Client: How does a nanobody grip a surface where acidic side chains sit among greasy and aromatic ones? My target is the succinoglycan biosynthesis protein ExoI, from the Sinorhizobium/Ensifer group.

Target: MRIAMAVLTCLVLPHGATAAEPVVGTASVIDGDTIEIGGQRIQLNGVDAPEKWHVCLDESGADYRCGAESASALAAFLSASRPTRCEFVGRDRHGRPKGTCFRADGMDVNRWLVETGNAVDRETHGNGLYASAQEIARSAGAGIWRGQIDSGSR

Starting nanobody: QVQLVESGGGLVQAGGSLRLSCAASGFTSSIRDIYWYRQAPGKEREWVAAIDADSGSPRYADSVKGRFTISRDNAKNTVYLQMNSLKPEDTAVYYCNVDLDGGIPFLNDYWGQGTQVTVSA

Computed backbone of the complex, before any changes:
């Protein structure tokens, strides 16, 4: 009987936050920490990627478009295992939804971005969600960290 | 407190010149590089030039090579962008930005409020 279900299950959600359901689909990449699924833009929680127009230094000291590289790497990563599933974790200060996203094979997209040096942990004081992933990327000179690695010439 | 202040913008005719300044103060970490970026209305921000804070070695985007010169004073507290042979497509707000030695790349919250450059045909 639908009455018992309507009375209890409909009132389980605090404040009616229906955004608790995952967003699942093929993702398009807006920039290195923002994707779009089914017309919904989602900020990747806990990470910061360079803006697409931003330059970084490579291991030779040359400027390169690190934000564009991060966005391309994210696009390639997502396309290799579809669909993308994003779990809502809140909103940023501009009201945009934030998510923790996974590939169909179960890989954590947010962590992968940091671990491969395509983004950094949003918490710069070392207690963020991805502090250990960031240390892996930094130690390996991965992605945006490759310009920070001592080449031994000094 | 940490500050970046751009100045020297204005209205100029095509073919004219302007010199922009970026005054940096209050940094506790060493500055590795100082950058100029610009943003035209309705366009993405783009890199223009950079200077290594120690060596003074300049770097330029292709669109400005031979027309713009980045330089610094001996105290490393002020960086200049001499803009010659200005074109209407150089019209933008110009921002300076610093990259700190040993800091997290690109995560530099230190941007100035910008200085407007307008080049009339």
């Amino acid at each position: 009987m639908r009455i018992a279900m309507a009375v209890l299950t409909c009132l389980v959600l605090p404040h009616g936050a229906t955004a608790a359901e995952p967003v699942v689909g093929t993702a398009s990449v807006i920039d290195g920490d923002t994707i779009e699924i089914g017309g919904q833009r989602i900020q990747l929680n806990g990470v910061d990627a360079p803006e697409k127009w931003h330059v970084c230094l490579d291991e030779s000291g040359a400027d390169y478009r690190c934000g564009a590289e991060s966005a391309s790497a994210l696009a390639a990563f997502l396309s290799a295992s579809r669909p993308t599933r994003c779990e809502f974790v809140g909103r940023d200060r501009h009201g945009r939804p934030k998510g923790t996203c996974f590939r169909a094979d179960g890989m954590d997209v947010n962590r992968w971005l940091v671990e491969t040096g395509n983004a950094v942990d949003r918490e710069t004081h070392g207690n963020g969600l991805y502090a250990s992933a960031q240390e892996i990327a930094r130690s390996a000179g991965a992605g945006i960290w490759r310009g920070q690695i001592d080449s031994g010439s000094r | 407190q940490v500050q970046l202040v751009e100045s020297g913008g204005g209205l100029v005719q095509a073919g004219g010149s302007l010199r922009l300044s970026c005054a940096a103060s209050g940094f506790t970490s060493s500055i590795r590089d100082i950058y100029w970026y610009r943003q035209a209305p309705g366009k993405e921000r783009e890199w223009v030039a950079a200077i290594d804070a120690d060596s003074g070695s300049p770097r330029y985007a292709d669109s400005v090579k031979g027309r713009f010169t980045i330089s610094r004073d001996n105290a490393k507290n002020t960086v200049y962008l001499q803009m010659n042979s200005l074109k209407p497509e150089d019209t933008a707000v110009y921002y300076c930005n610093v990259d700190l030695d040993g800091g997290i790349p690109f995560l530099n919250d230190y941007w100035g409020q910008g200085t407007q450059v307008t080049v009339s045909a």

Consultant: It must cover nonpolar groups without leaving charges stranded away from water. All structures and outcomes here are computed predictions, with nothing measured. Numbering runs sequentially along each chain, without an antibody scheme. Each round modifies the incumbent, the best design so far, and is compared with it.

Client: Round one makes R32S in CDR1 and F106V in CDR3. What do the original residues do?

Consultant: R32 hydrogen-bonds to the target's Q148, and F106 nestles among target loop residues D48, A49, P50, H54, V120 and I144. The variant is a far poorer predicted binder, with no reliable placement. Valine probably cannot fill the ring's space, though the serine may contribute.

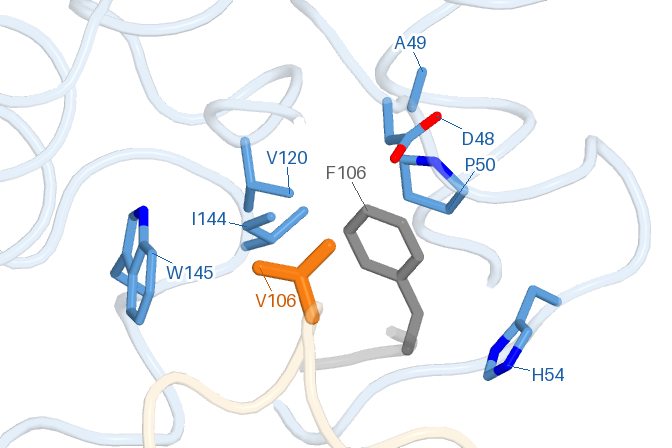
F106V overlaid on the earlier pose near target P50, H54 and I144, with the old side chain gray, the new one orange and target residues blue. The close-ups each come from a single predicted structure, whose polar contacts are dashed; some don't hold up in repeat predictions, and the text doesn't count them.

Client: What about R32N with D33Q, both in CDR1?

Consultant: R32 has its bond to target Q148, while D33 only grazes target L57. This pair is predicted to improve binding and becomes the incumbent. N32 has no lasting partner, but Q33 rests against L57. A longer, neutral side chain plausibly suits that leucine better, and the arginine's bond appears dispensable.

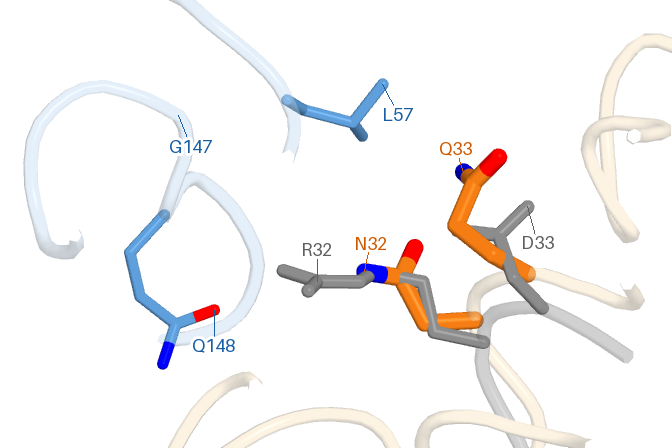
R32N and D33Q with target L57, G147 and Q148.

Client: Next come Q33T and, in CDR3, L107E.

Consultant: Q33 lies against target L57, and L107 now just brushes target D48, V120 and T124. The substitutions are expected to reduce affinity sharply. T33 loses L57, and although E107 hydrogen-bonds to target H125, the binder's Y35 leaves target V55 and its G103 backbone releases target Q148. An acid near D48 may be repelled, and threonine may be too short.

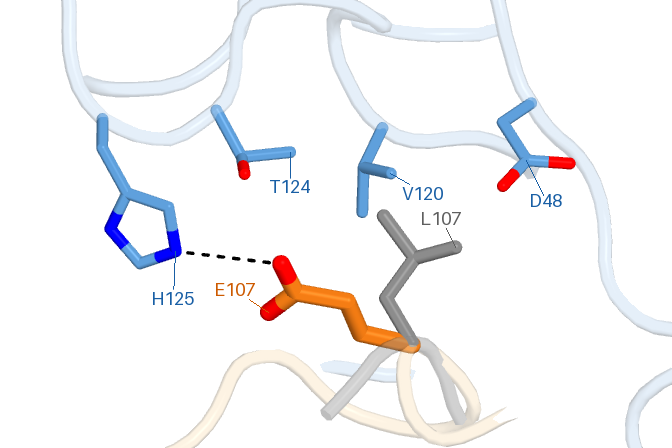
L107E with target D48, V120, T124 and H125.

Client: How do G102T and P105E fare in CDR3?

Consultant: G102 has no regular partner, while P105 leans on the target's W145. The change is computed to be highly unfavorable, and no dependable complex emerges. Glycine and proline both shape backbones, so replacing them may distort the loop.

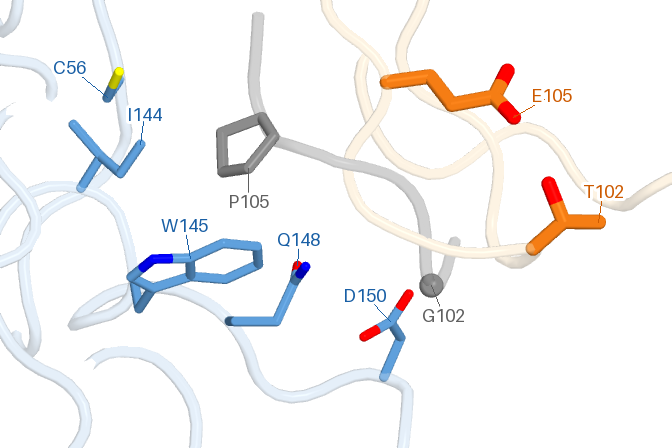
P105E and G102T overlaid on the earlier pose near target I144, W145 and Q148.

Client: And Y35F in CDR1 with D101M in CDR3?

Consultant: Y35 sits against target V55, whereas D101 makes no consistent contact. Together they are predicted to impair binding severely. Neither new residue holds on to the target. The tyrosine's hydroxyl may help position its ring, but the methionine could also be responsible.

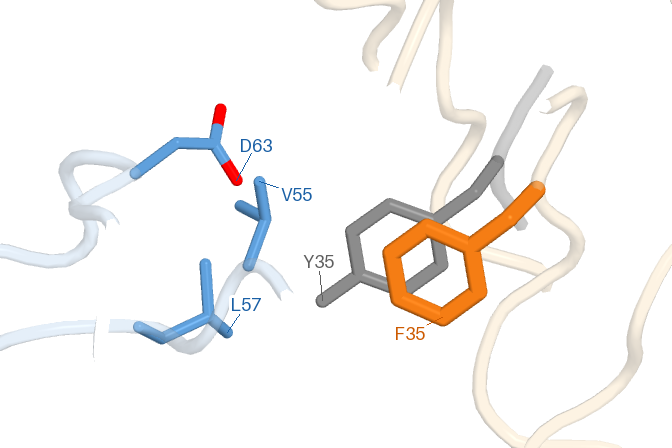
Y35F with target V55, L57 and D63.

Client: Round six pairs A50E in CDR2 with D101F.

Consultant: The binder's A50 skims target D63, and D101 has no settled partner. This is a much poorer predicted binder, with no trustworthy pose. Glutamate beside D63 would bring like charges together, a plausible cause, although the phenylalanine's effect cannot be separated out.

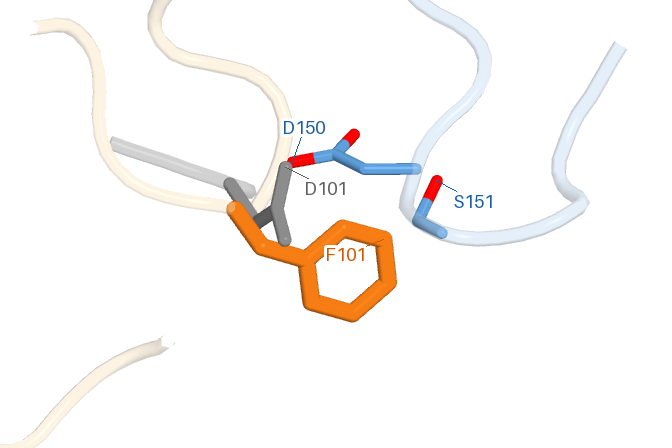
D101F overlaid on the earlier pose near target D150 and S151.

Client: What happens with Y35N and L107I?

Consultant: Y35 covers target V55, and L107 lightly meets target D48, V120 and T124. Expected affinity falls steeply, and the placement is uncertain. Asparagine offers valine little nonpolar surface, while isoleucine's branching might disturb CDR3.

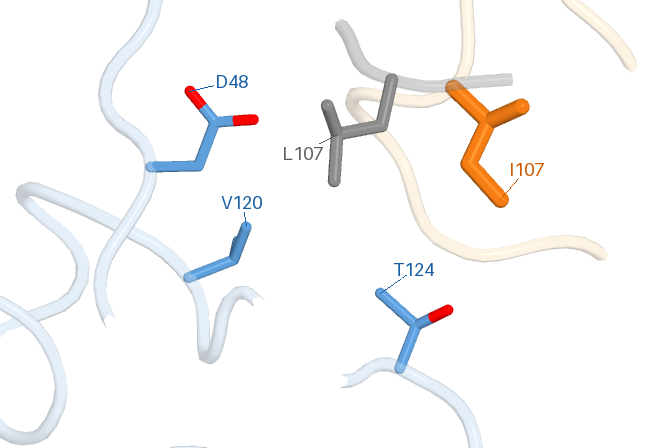
L107I overlaid on the earlier pose near target D48, V120 and T124.

Client: Now I104D and F106Y, both in CDR3.

Consultant: I104 contacts target V120, T124 and W145, and F106 fills its pocket. The pair is computed to be unfavorable. D104 keeps V120 and hydrogen-bonds to T124 but loses W145, while Y106 retains only target P50, V120 and I144. The binder's P105 gains I144, yet G103 loses its bond to target Q148. The added polarity seems a poor trade for nonpolar packing.

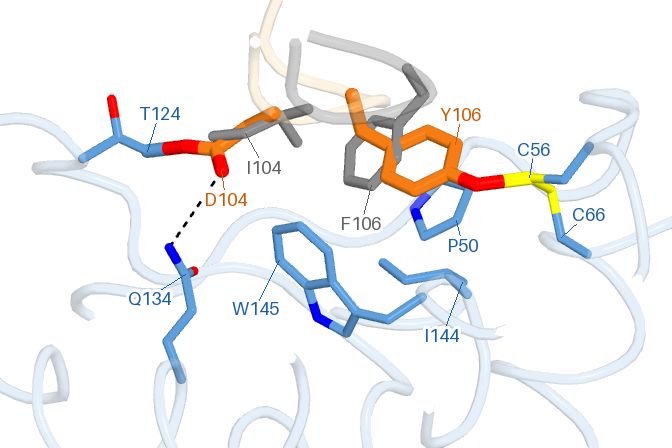
F106Y and I104D with target P50, T124, I144 and W145.

Client: What of R59S in CDR2 with I104F?

Consultant: R59 forms a salt bridge with target D63, and I104 lies against target V120, T124 and W145. Binding is predicted to be greatly impaired, with no credible arrangement of the chains. Serine cannot supply the bridge's charge, and phenylalanine may crowd the isoleucine's space.

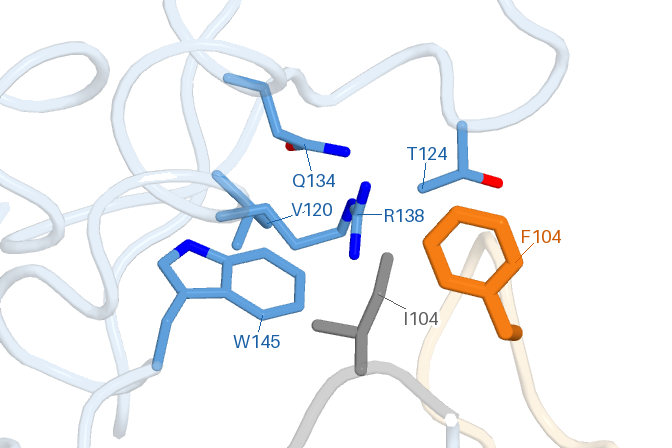
I104F overlaid on the earlier pose near target V120, T124 and W145.

Client: Round ten brings D101R and P105Y.

Consultant: D101 lacks a stable contact, and P105 rests on target W145. Predicted binding is essentially unchanged, so the incumbent stays. R101 grazes target S153, and Y105 brushes target H54, V55 and C56. Proline is apparently not indispensable, though the two effects could offset each other.

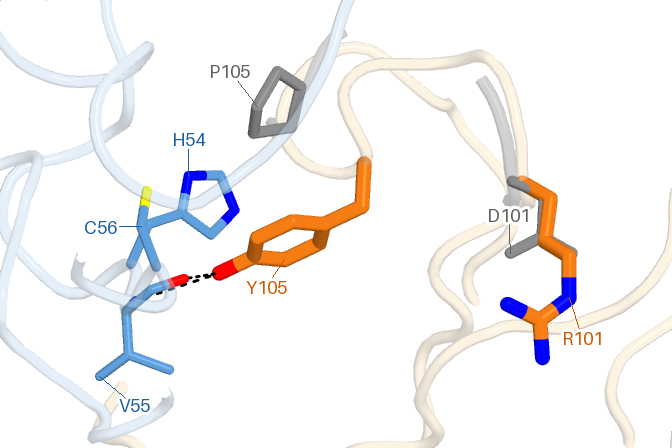
P105Y and D101R with target H54, V55 and C56, the old binder overlaid on the new pose.

Client: What if G102F, I104V and F106N come together?

Consultant: G102 has no fixed partner, I104 meets target V120, T124 and W145, and F106 occupies the hollow by target P50 and H54. The trio is expected to reduce affinity drastically, and no convincing complex forms. Losing the ring at 106 is a likely cause, though the other substitutions could also upset the loop.

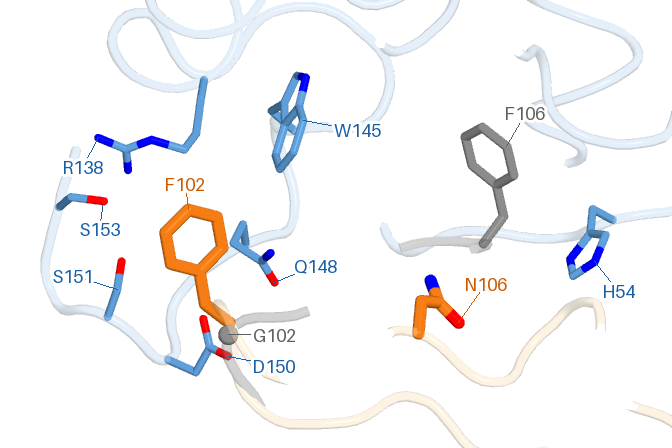
G102F and F106N overlaid on the earlier pose near target H54, W145 and Q148.

Client: And I104L, P105Q and L107V?

Consultant: I104 and P105 share target W145, with I104 also on target V120 and T124. L107 skims those two and target D48. The result is a poorer predicted binder. L104 keeps V120 and W145, and V107 grazes V120 and T124. Q105 moves to target C56, L57 and Q148, hydrogen-bonding to L57's backbone. These new contacts perhaps come at the cost of loop fit.

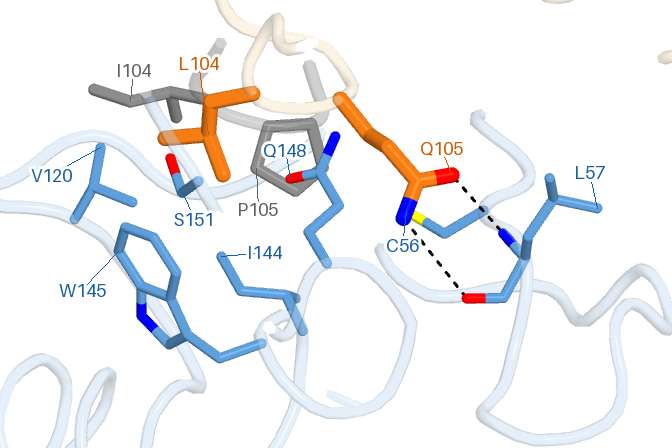
P105Q and I104L with target C56, L57, V120, W145 and Q148.

Client: Round thirteen combines D54G in CDR2 with L107R.

Consultant: The binder's D54 has no steady partner, and L107 makes only glancing contact with target D48, V120 and T124. This combination is expected to enhance affinity, and it becomes the incumbent. R107 lies along D48 and V120, forms a salt bridge with D48 and hydrogen-bonds to the backbone of target D121 and R122. The binder's I104 gives up T124, and G54 stays unengaged. Arginine's reach and charge probably suit this acidic spot, consistent with the glutamate variant's decline, but the glycine may also help.

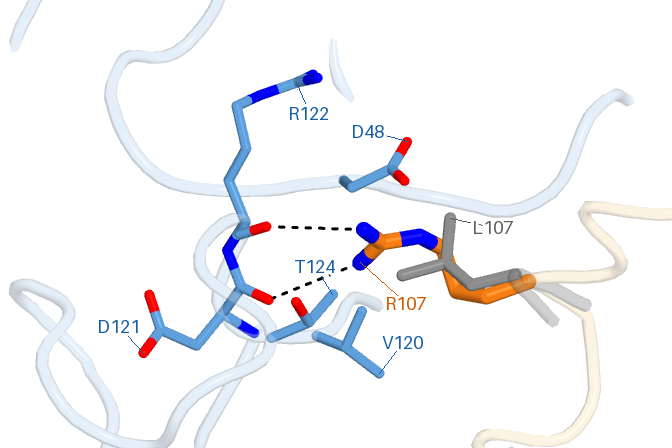
L107R with target D48, V120, D121, R122 and T124.

Client: How about A50R with I104V?

Consultant: A50 is just within reach of target D63, and I104 contacts target V120 and W145. The pair is computed to be strongly unfavorable. V104 keeps both partners. R50 meets target L57, hydrogen-bonds to target G61's backbone and pairs with D63, but the binder's R59 loses its own bridge there. The arginines may compete for one acid, or valine may fit less snugly.

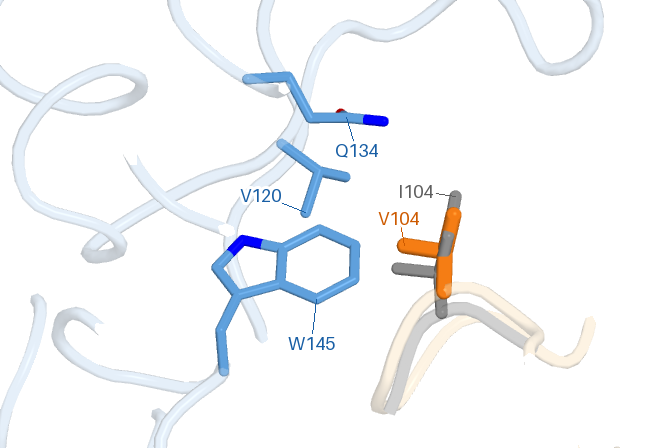
I104V with target V120, Q134 and W145.

Client: Next are A50G and D52N in CDR2, with D109T in CDR3.

Consultant: A50 grazes target D63, and neither aspartate has a lasting contact. This variant is a better predicted binder and takes over as incumbent. None of the new residues engages the target steadily, so their contacts don't explain the gain. However, the binder's R59 now packs against D63 besides bridging to it. Glycine may make room, and shedding acids may ease repulsion.

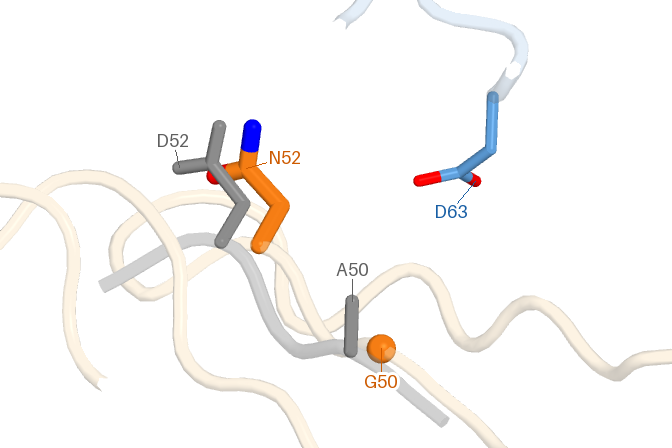
A50G and D52N with target D63.

Client: What do R59D and F106Y do?

Consultant: R59 holds target D63 by packing and charge, and F106 sits in its usual pocket. They are predicted to impair binding badly. Y106 keeps the pocket contacts and adds hydrogen bonds to the backbone of target D48 and V120. D59 pairs with target R65 instead, and the binder's D101 with target R154. Meanwhile, binder framework residues E44 and W47 lose target W53 and D63, respectively. Reversing the charge beside D63 is the likelier culprit, though this is not isolated.

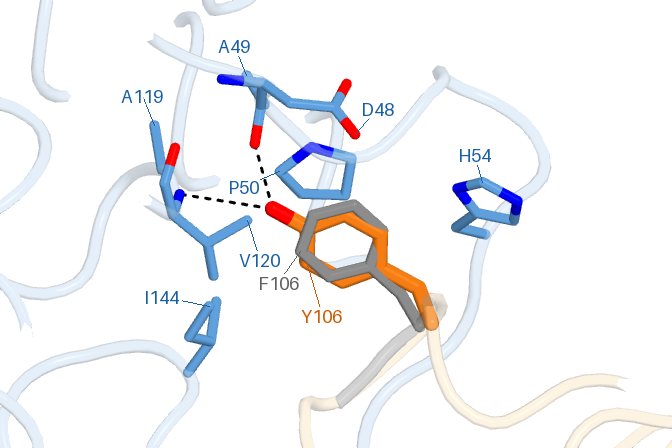
F106Y with target D48, P50, H54, V120 and I144.

Client: And R59K, I104H and F106Y?

Consultant: R59 bridges to target D63, I104 covers target V120 and W145, and F106 lies between target P50, H54 and I144. Expected affinity is far lower, with no dependable pose. Lysine keeps the charge but lacks arginine's flat, hydrogen-bonding head, and the other substitutions add polarity to nonpolar contacts. Any of them could matter.

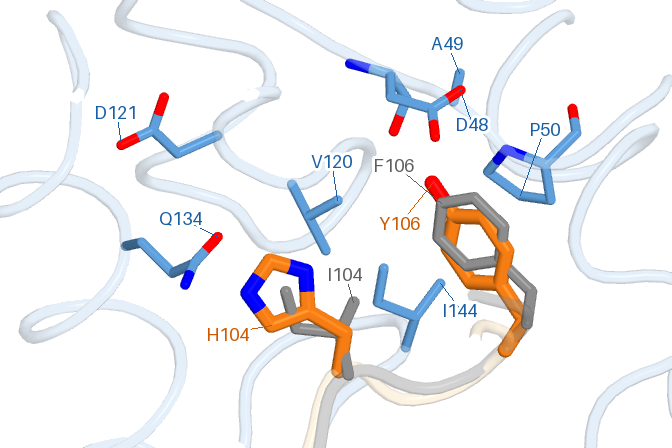
F106Y and I104H with target D48, P50, V120 and I144.

Client: Which design comes out best overall?

Consultant: The one from round fifteen, carrying R32N, D33Q, A50G, D52N, D54G, L107R and D109T. It is a far better predicted binder than the start, and its interface is modelled with confidence.

Final nanobody: QVQLVESGGGLVQAGGSLRLSCAASGFTSSINQIYWYRQAPGKEREWVAGINAGSGSPRYADSVKGRFTISRDNAKNTVYLQMNSLKPEDTAVYYCNVDLDGGIPFRNTYWGQGTQVTVSA

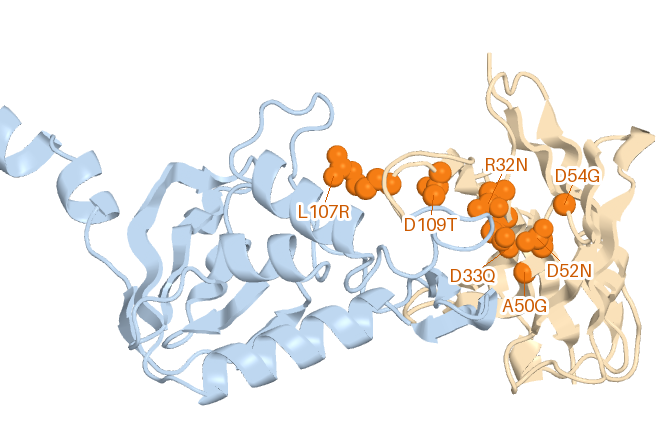
The final complex, with the target pale blue, the binder pale orange and side chains that differ from the start as orange spheres.

Client: So what does this target want from a binder?

Consultant: Substitutions always came in groups, so individual preferences are inferences. The predictions favor a nonpolar CDR3 tip: isoleucine at 104 against target V120 and W145, proline at 105 on W145, and phenylalanine at 106 in the pocket around target P50, H54 and I144. The binder's G103 backbone adds a hydrogen bond to target Q148.

They also favor arginine at 107 for target D48 and the nearby backbone, and arginine at 59 for target D63, with a tiny residue at 50. In CDR1, glutamine at 33 suits target L57 and tyrosine at 35 suits target V55. The framework stays involved throughout the best model: Y37, E44, R45 and W111 surround target W53, Y37 bonds to V55's backbone, and W47 covers V55 and D63.

The predictions argue against acids facing D48 or D63, a second arginine crowding D63, a small residue at 106 and polar ones at 104. Added hydrogen bonds and salt bridges are also best avoided when they displace contacts that already hold the modelled interface together.